Researcher: The target is the phage head closure protein from Latilactobacillus: MQKQVRYSPSDFNNVFWFGAFESKVNPNTGVSVSTFSKKEKMHYKAQRKTINQRYALVGTALENTSIIVIRHSKLSDLYQYLKIADKTYKIIDCSIDDSNNYMTYDFLTIKESKGVN

The starting minibinder is: MSEKTRKNLKVLEEILNDPDSSPLYLKEMGGDALYLAMVAGSEEDRQAYYRMYQQHMRRYRELIA

The two are predicted to dock like this:
């Protein structure tokens, strides 16, 4: 009998890229441009906040943040940014759900960002 | 096979066939497929997960060669 697992592969049906901003200098102008560089692709599950949770966060640093769930990965410690479609997010927090013996998950709290500085 | 298994295999197959999947991600998701085979509730589901594990690991080995 299979033990109840909190999530399974079918729950992670969306894609994102871990990555970083890299500064590149336009050789013709000398202007430095910060560009998101995609590094590692993973699947995720979007996690919804309740209305009460959203209300409790108004006016705090966590206002307008989103939560995504991924299969636990060392990559969560290596990257501070991720991209979903055409939008870039800063990873504010990473929390591990290790209540299962093998299938563990990372909860990433993210906030839309246009880049470092 | 169960509907849960079909849905799981669909996502695992998407990862397997995605040219952007990294060797690390293929190895990790291959390990998950093996685990799901070990706990599967039917022989049909066990074999399907085990085959998925083998495919992920084959691609992983090809990429790191």
């Amino acid at each position: 009998m299979q033990k109840q697992v909190r999530y399974s592969p079918s729950d992670f049906n969306n894609v994102f890229w871990f990555g970083a901003f890299e500064s590149k200098v336009n050789p013709n102008t000398g202007v430095s441009v910060s560009t998101f560089s995609k590094k590692e692709k993973m699947h995720y599950k979007a996690q919804r906040k309740t209305i009460n949770q959203r209300y409790a966060l108004v006016g705090t640093a966590l206002e307008n943040t989103s939560i995504i769930v991924i299969r636990h990965s060392k990559l969560s410690d290596l990257y501070q940014y991720l991209k979903i479609a055409d939008k870039t997010y800063k990873i504010i927090d990473c929390s591990i759900d290790d209540s299962n013996n093998y299938m563990t998950y990372d909860f990433l709290t993210i906030k839309e960002s246009k880049g470092v500085n | 096979m169960s509907e849960k298994t079909r849905k799981n295999l669909k996502v695992l197959e998407e990862i397997l066939n995605d040219p952007d999947s990294s060797p690390l991600y293929l190895k990790e998701m291959g390990g998950d497929a093996l685990y799901l085979a070990m706990v599967a509730g039917s022989e049909e589901d066990r074999q399907a997960y085990y085959r998925m594990y083998q495919q992920h690991m084959r691609r992983y080995r090809e990429l790191i060669a």

Modeller: Every structure and outcome here is computed, with effects judged by a prediction model's score and nothing measured in a lab.

Researcher: The first candidate changes binder asparagine 8 to alanine. In helix 1, Asn8 hydrogen-bonds to the target's Ser8 and Ser10 and rests against Pro9. What happens?

Modeller: The edit is computed to be unfavorable. Alanine still touches Pro9, but its methyl group cannot make those hydrogen bonds, which probably explains the loss.

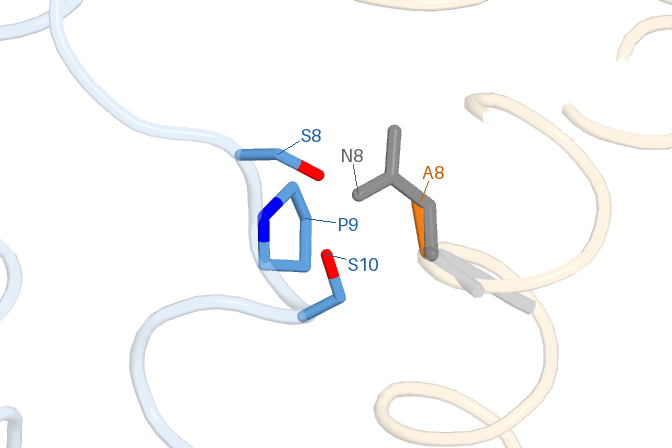
Asparagine 8 to alanine beside target Ser8, Pro9 and Ser10, with the old side chain gray, the new one orange and target residues blue. The close-ups each come from a single predicted structure, whose polar contacts are dashed; the text counts only contacts that most of the models share.

Researcher: What about aspartate 32 to asparagine, in helix 2? Asp32 forms a salt bridge with the target's Arg71 and touches Met103.

Modeller: That is far inferior by the score, with no reliable binding arrangement predicted. The shape is similar but the charge is gone, suggesting that the salt bridge matters.

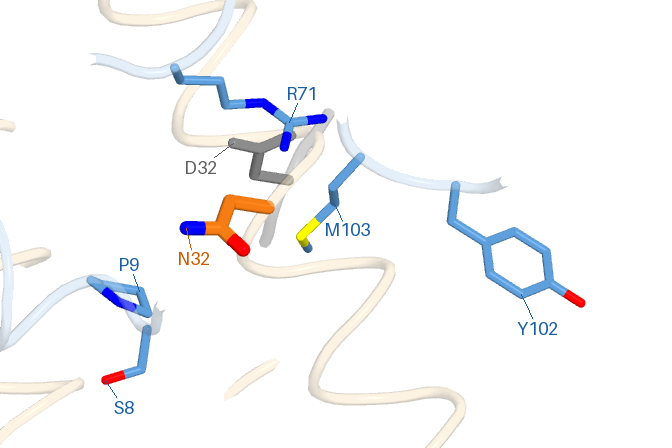
Aspartate 32 to asparagine, with target Arg71, Tyr102 and Met103.

Researcher: And leucine 12 to proline? Leu12 lies against the target's Pro9.

Modeller: It is expected to hurt badly, and the binder's placement becomes uncertain. Proline lacks a backbone hydrogen-bond donor and may distort helix 1.

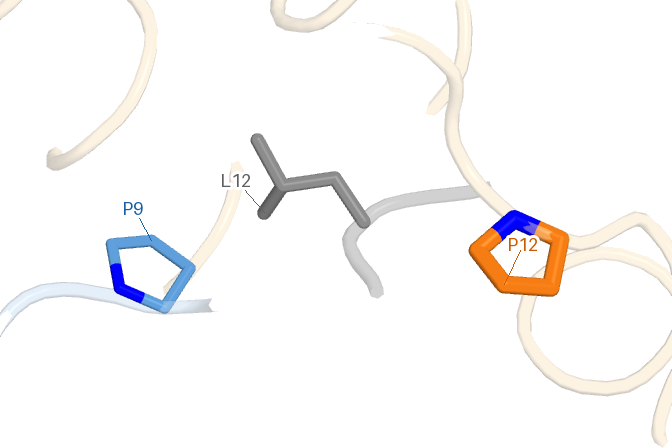
Leucine 12 to proline, overlaid on the earlier design's pose beside target Pro9.

Researcher: How does aspartate 20 to asparagine fare? This loop residue contacts the target's Trp17 and pairs with Lys41.

Modeller: It is computed to be strongly unfavorable, leaving no dependable pose. Negative charge near that lysine may be important.

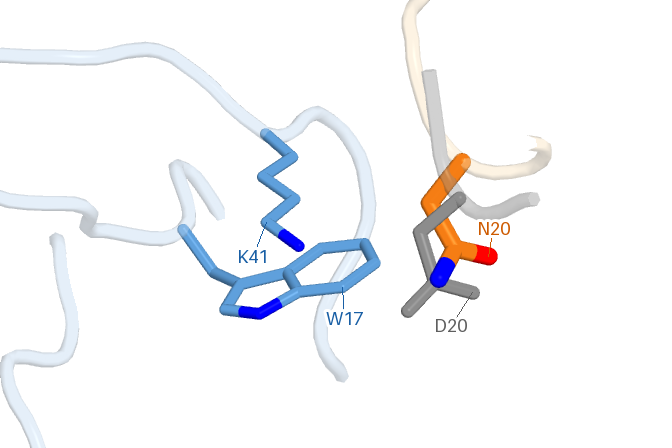
Aspartate 20 to asparagine, with target Trp17 and Lys41.

Researcher: Take tyrosine 25 to valine. From helix 2, Tyr25 leans on the target's Met42 and hydrogen-bonds to the backbone of His43.

Modeller: This candidate is much inferior by the score, and no trustworthy complex emerges. Valine presumably falls short of that strand, and it has no hydroxyl to offer.

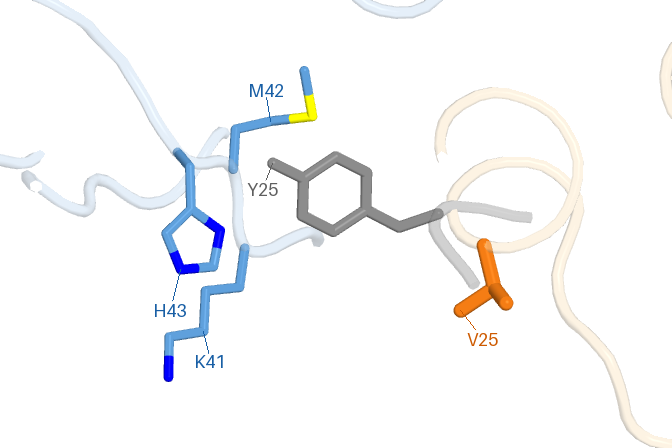
Tyrosine 25 to valine, with target Lys41, Met42 and His43.

Researcher: What of aspartate 32 to glutamate, at the salt bridge with the target's Arg71?

Modeller: Expect it to hurt greatly, as the predicted docking is again unreliable. The charge remains but reaches one carbon further. Together with asparagine, this suggests that both charge and length matter.

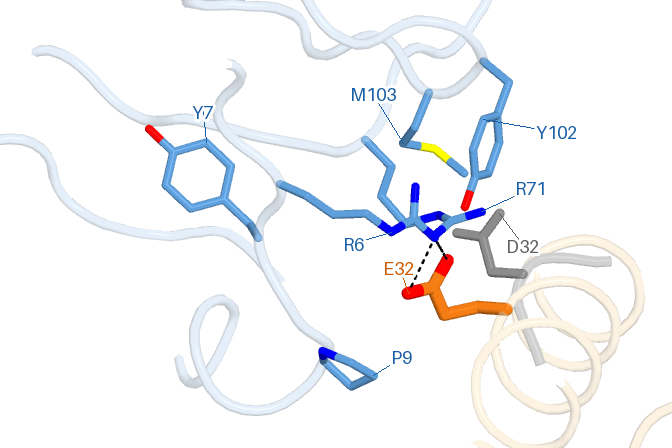
Aspartate 32 to glutamate, with target residues including Arg71, Tyr102 and Met103.

Researcher: Does lysine 7 to isoleucine matter? Lys7, in helix 1, only grazes the target's Ser10.

Modeller: The edit is computed to be very unfavorable, with no convincing placement. So faint a contact doesn't explain that.

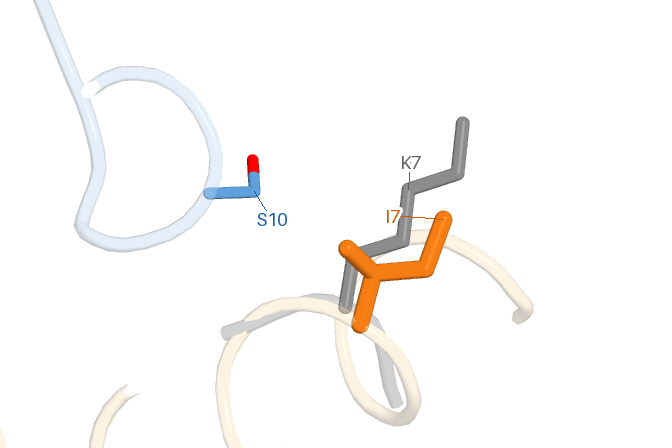
Lysine 7 to isoleucine, near target Ser10.

Researcher: And asparagine 8 to glutamine, where the binder hydrogen-bonds to the target's Ser8 and Ser10?

Modeller: By the score it is far inferior, and the pose is in doubt. The amide survives, but the longer side chain probably cannot fit it against the serines.

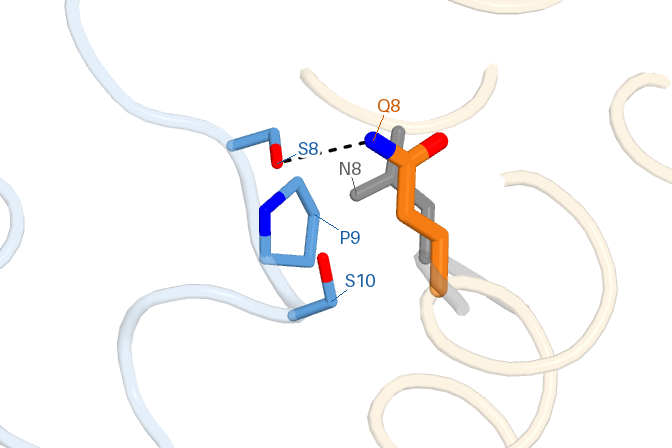
Asparagine 8 to glutamine, with target Ser8, Pro9 and Ser10.

Researcher: What about leucine 24 to methionine? Leu24, in helix 2, brushes the target's Leu75.

Modeller: It is computed to be roughly neutral, so the starting design remains the current lead. Methionine skims the target's Ser73 instead, apparently trading one marginal contact for another.

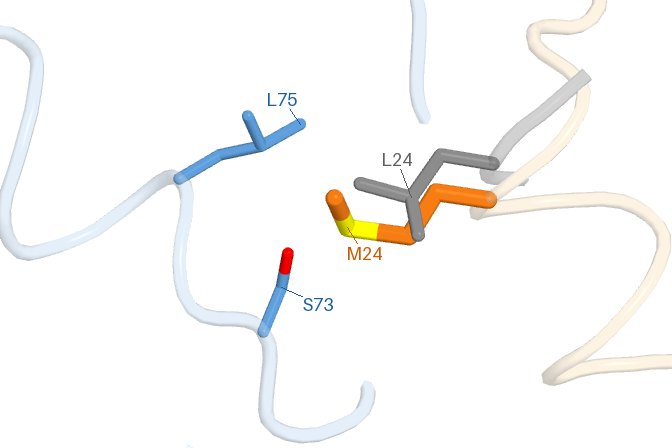
Leucine 24 to methionine, with target Ser73 and Leu75.

Researcher: Consider tyrosine 35 to valine. Tyr35, further along helix 2, sits against the target's Tyr102 and Met103.

Modeller: That is expected to hurt considerably. Valine still touches both, and binder Met29 gains contact with the target's Pro9, but a small side chain likely covers this hydrophobic patch less well than a ring.

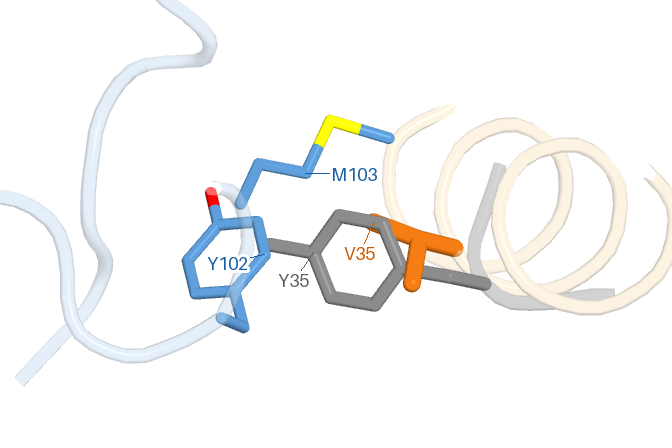
Tyrosine 35 to valine, with target Tyr102 and Met103.

Researcher: How about valine 11 to lysine? Val11, in helix 1, contacts the target's Pro9 and Ser10.

Modeller: The candidate is inferior by the score. Lysine keeps those contacts and adds hydrogen bonds to the target's His43 and Phe12 backbone. However, binder Ile15 loses its contact with His43, Tyr25 its hydrogen bond there, and Asp20 its salt bridge to the target's Lys41. The new bonds seem to displace more useful interactions.

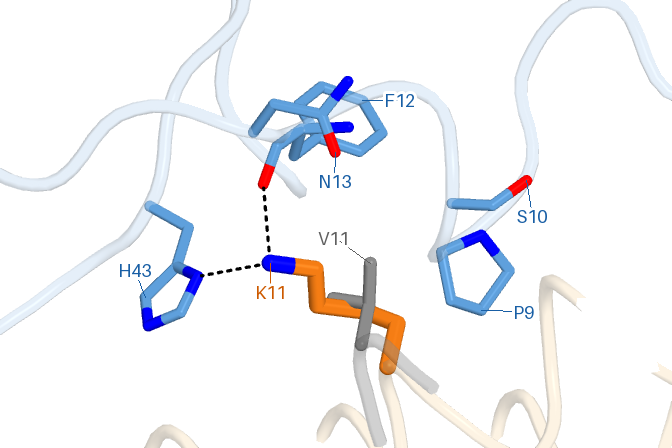
Valine 11 to lysine, with target residues including Pro9, Phe12 and His43.

Researcher: And alanine 65 to glutamine? Ala65, at the binder's C-terminus, has no lasting contact with the target.

Modeller: It is computed to be favorable, and this candidate becomes the current lead. Glutamine makes no lasting contact either, and binder Leu36 loses touch with the target's Met103, so the contacts leave the gain unexplained.

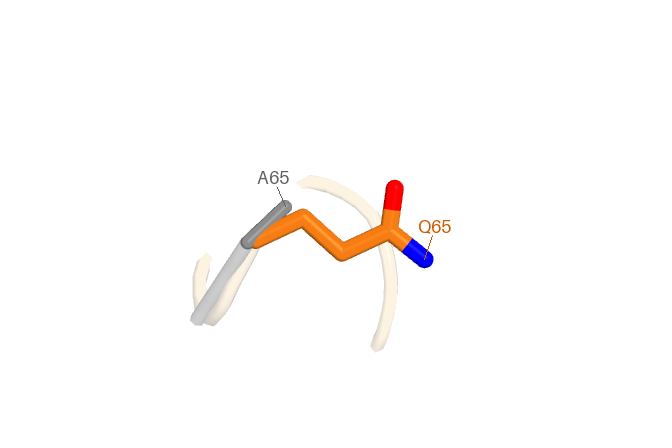
Alanine 65 to glutamine, with no target residue close enough to draw.

Researcher: With Gln65 carried forward, what does aspartate 20 to phenylalanine do? In the current lead, Asp20 contacts only the target's Trp17.

Modeller: It is expected to hurt severely. The ring meets the target's Trp17 and Lys41, but despite new contacts elsewhere, binder Ser22 loses its hydrogen bond to the target's Glu40, and Leu24 leaves the target's Leu75. Like asparagine, phenylalanine removes the charge, which may matter even without a steady salt bridge.

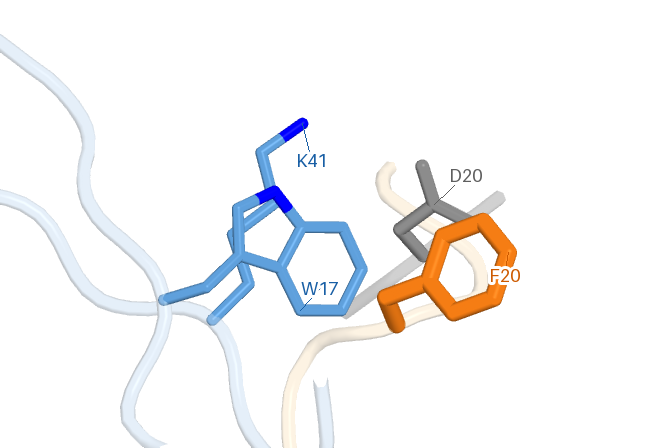
Aspartate 20 to phenylalanine, with target Trp17 and Lys41.

Researcher: What about asparagine 8 to aspartate? Asn8 still engages the target's Ser8, Pro9 and Ser10.

Modeller: This is superior by the score and becomes the current lead, keeping Gln65. Aspartate preserves those contacts, including the hydrogen bond to Ser10's backbone, and binder Leu36 regains the target's Met103. A carboxylate of the same length may accept hydrogen bonds better than the amide.

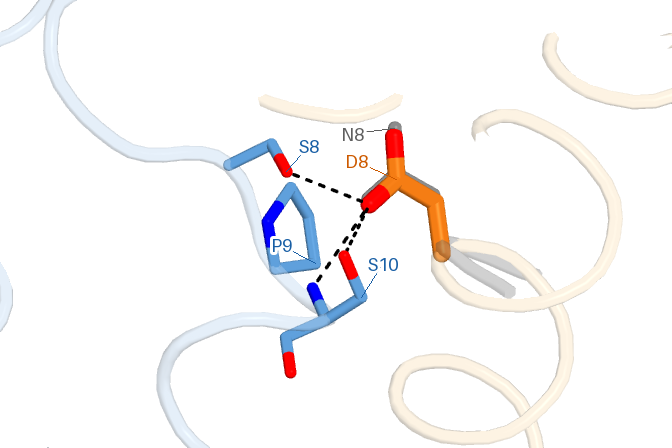
Asparagine 8 to aspartate, with target Ser8, Pro9 and Ser10.

Researcher: And valine 39 to isoleucine? Val39, in helix 2, doesn't consistently reach the target.

Modeller: It is expected to help, and joins Asp8 and Gln65 in the current lead. Isoleucine rests against the target's Gln4, its extra carbon probably closing a small gap.

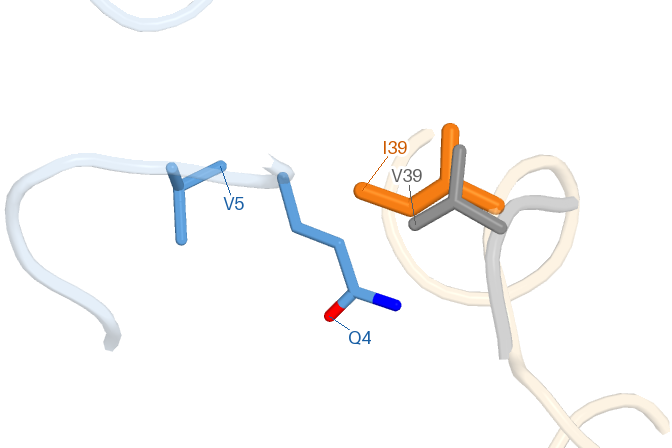
Valine 39 to isoleucine, with target Gln4 and Val5.

Researcher: What happens with aspartate 8 to leucine? Asp8 holds the hydrogen bonds to the target's Ser8 and Ser10.

Modeller: That is computed to be highly unfavorable, and no credible pose results. Leucine branches like aspartate but is nonpolar, so it presumably crowds the serines without bonding to them.

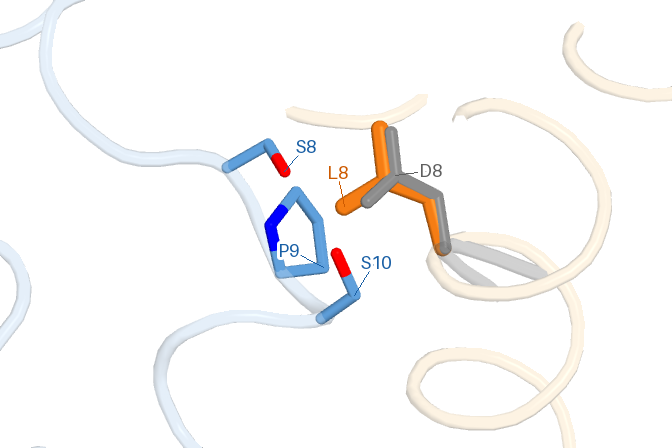
Aspartate 8 to leucine, overlaid on the earlier design's pose beside target Ser8, Pro9 and Ser10.

Researcher: Which design is best overall?

Modeller: The one with Asp8, Ile39 and Gln65, which is far superior to the start by the score and has a confidently predicted interface: MSEKTRKDLKVLEEILNDPDSSPLYLKEMGGDALYLAMIAGSEEDRQAYYRMYQQHMRRYRELIQ

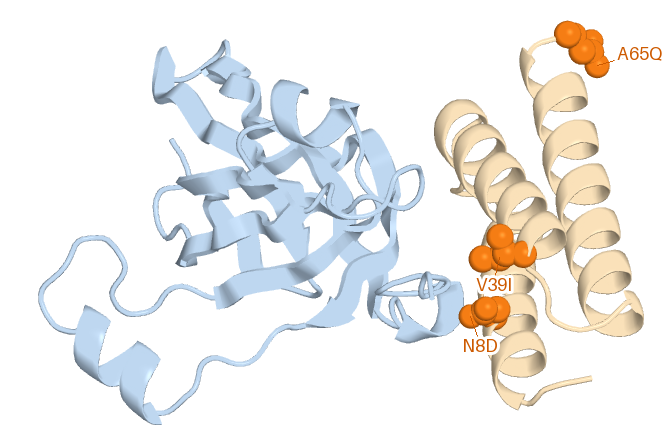
The final complex, with the target pale blue, the binder pale orange and side chains that differ from the start as orange spheres.

Researcher: So what does this target want from a binder?

Modeller: The predictions favor short acidic side chains at three binder positions: 8, facing the target's Ser8 and Ser10; 20, beside Trp17 and near Lys41; and 32, paired with Arg71.

They also favor tyrosine at 25, against the target's Met42 and His43, and at 35, against Tyr102 and Met103. Binder Val11, Leu12 and Leu36 supply nonpolar cover for the target's Pro9, while Ile39 extends the interface to Gln4. Position 24 tolerates methionine, and Lys7 and Gln65 are preferred for unclear reasons.

The edits to avoid, by these predictions, are lengthening the side chain at 8 or 32, making 8 nonpolar, neutralizing 20 or 32, shrinking either tyrosine, and placing lysine at 11 or proline at 12.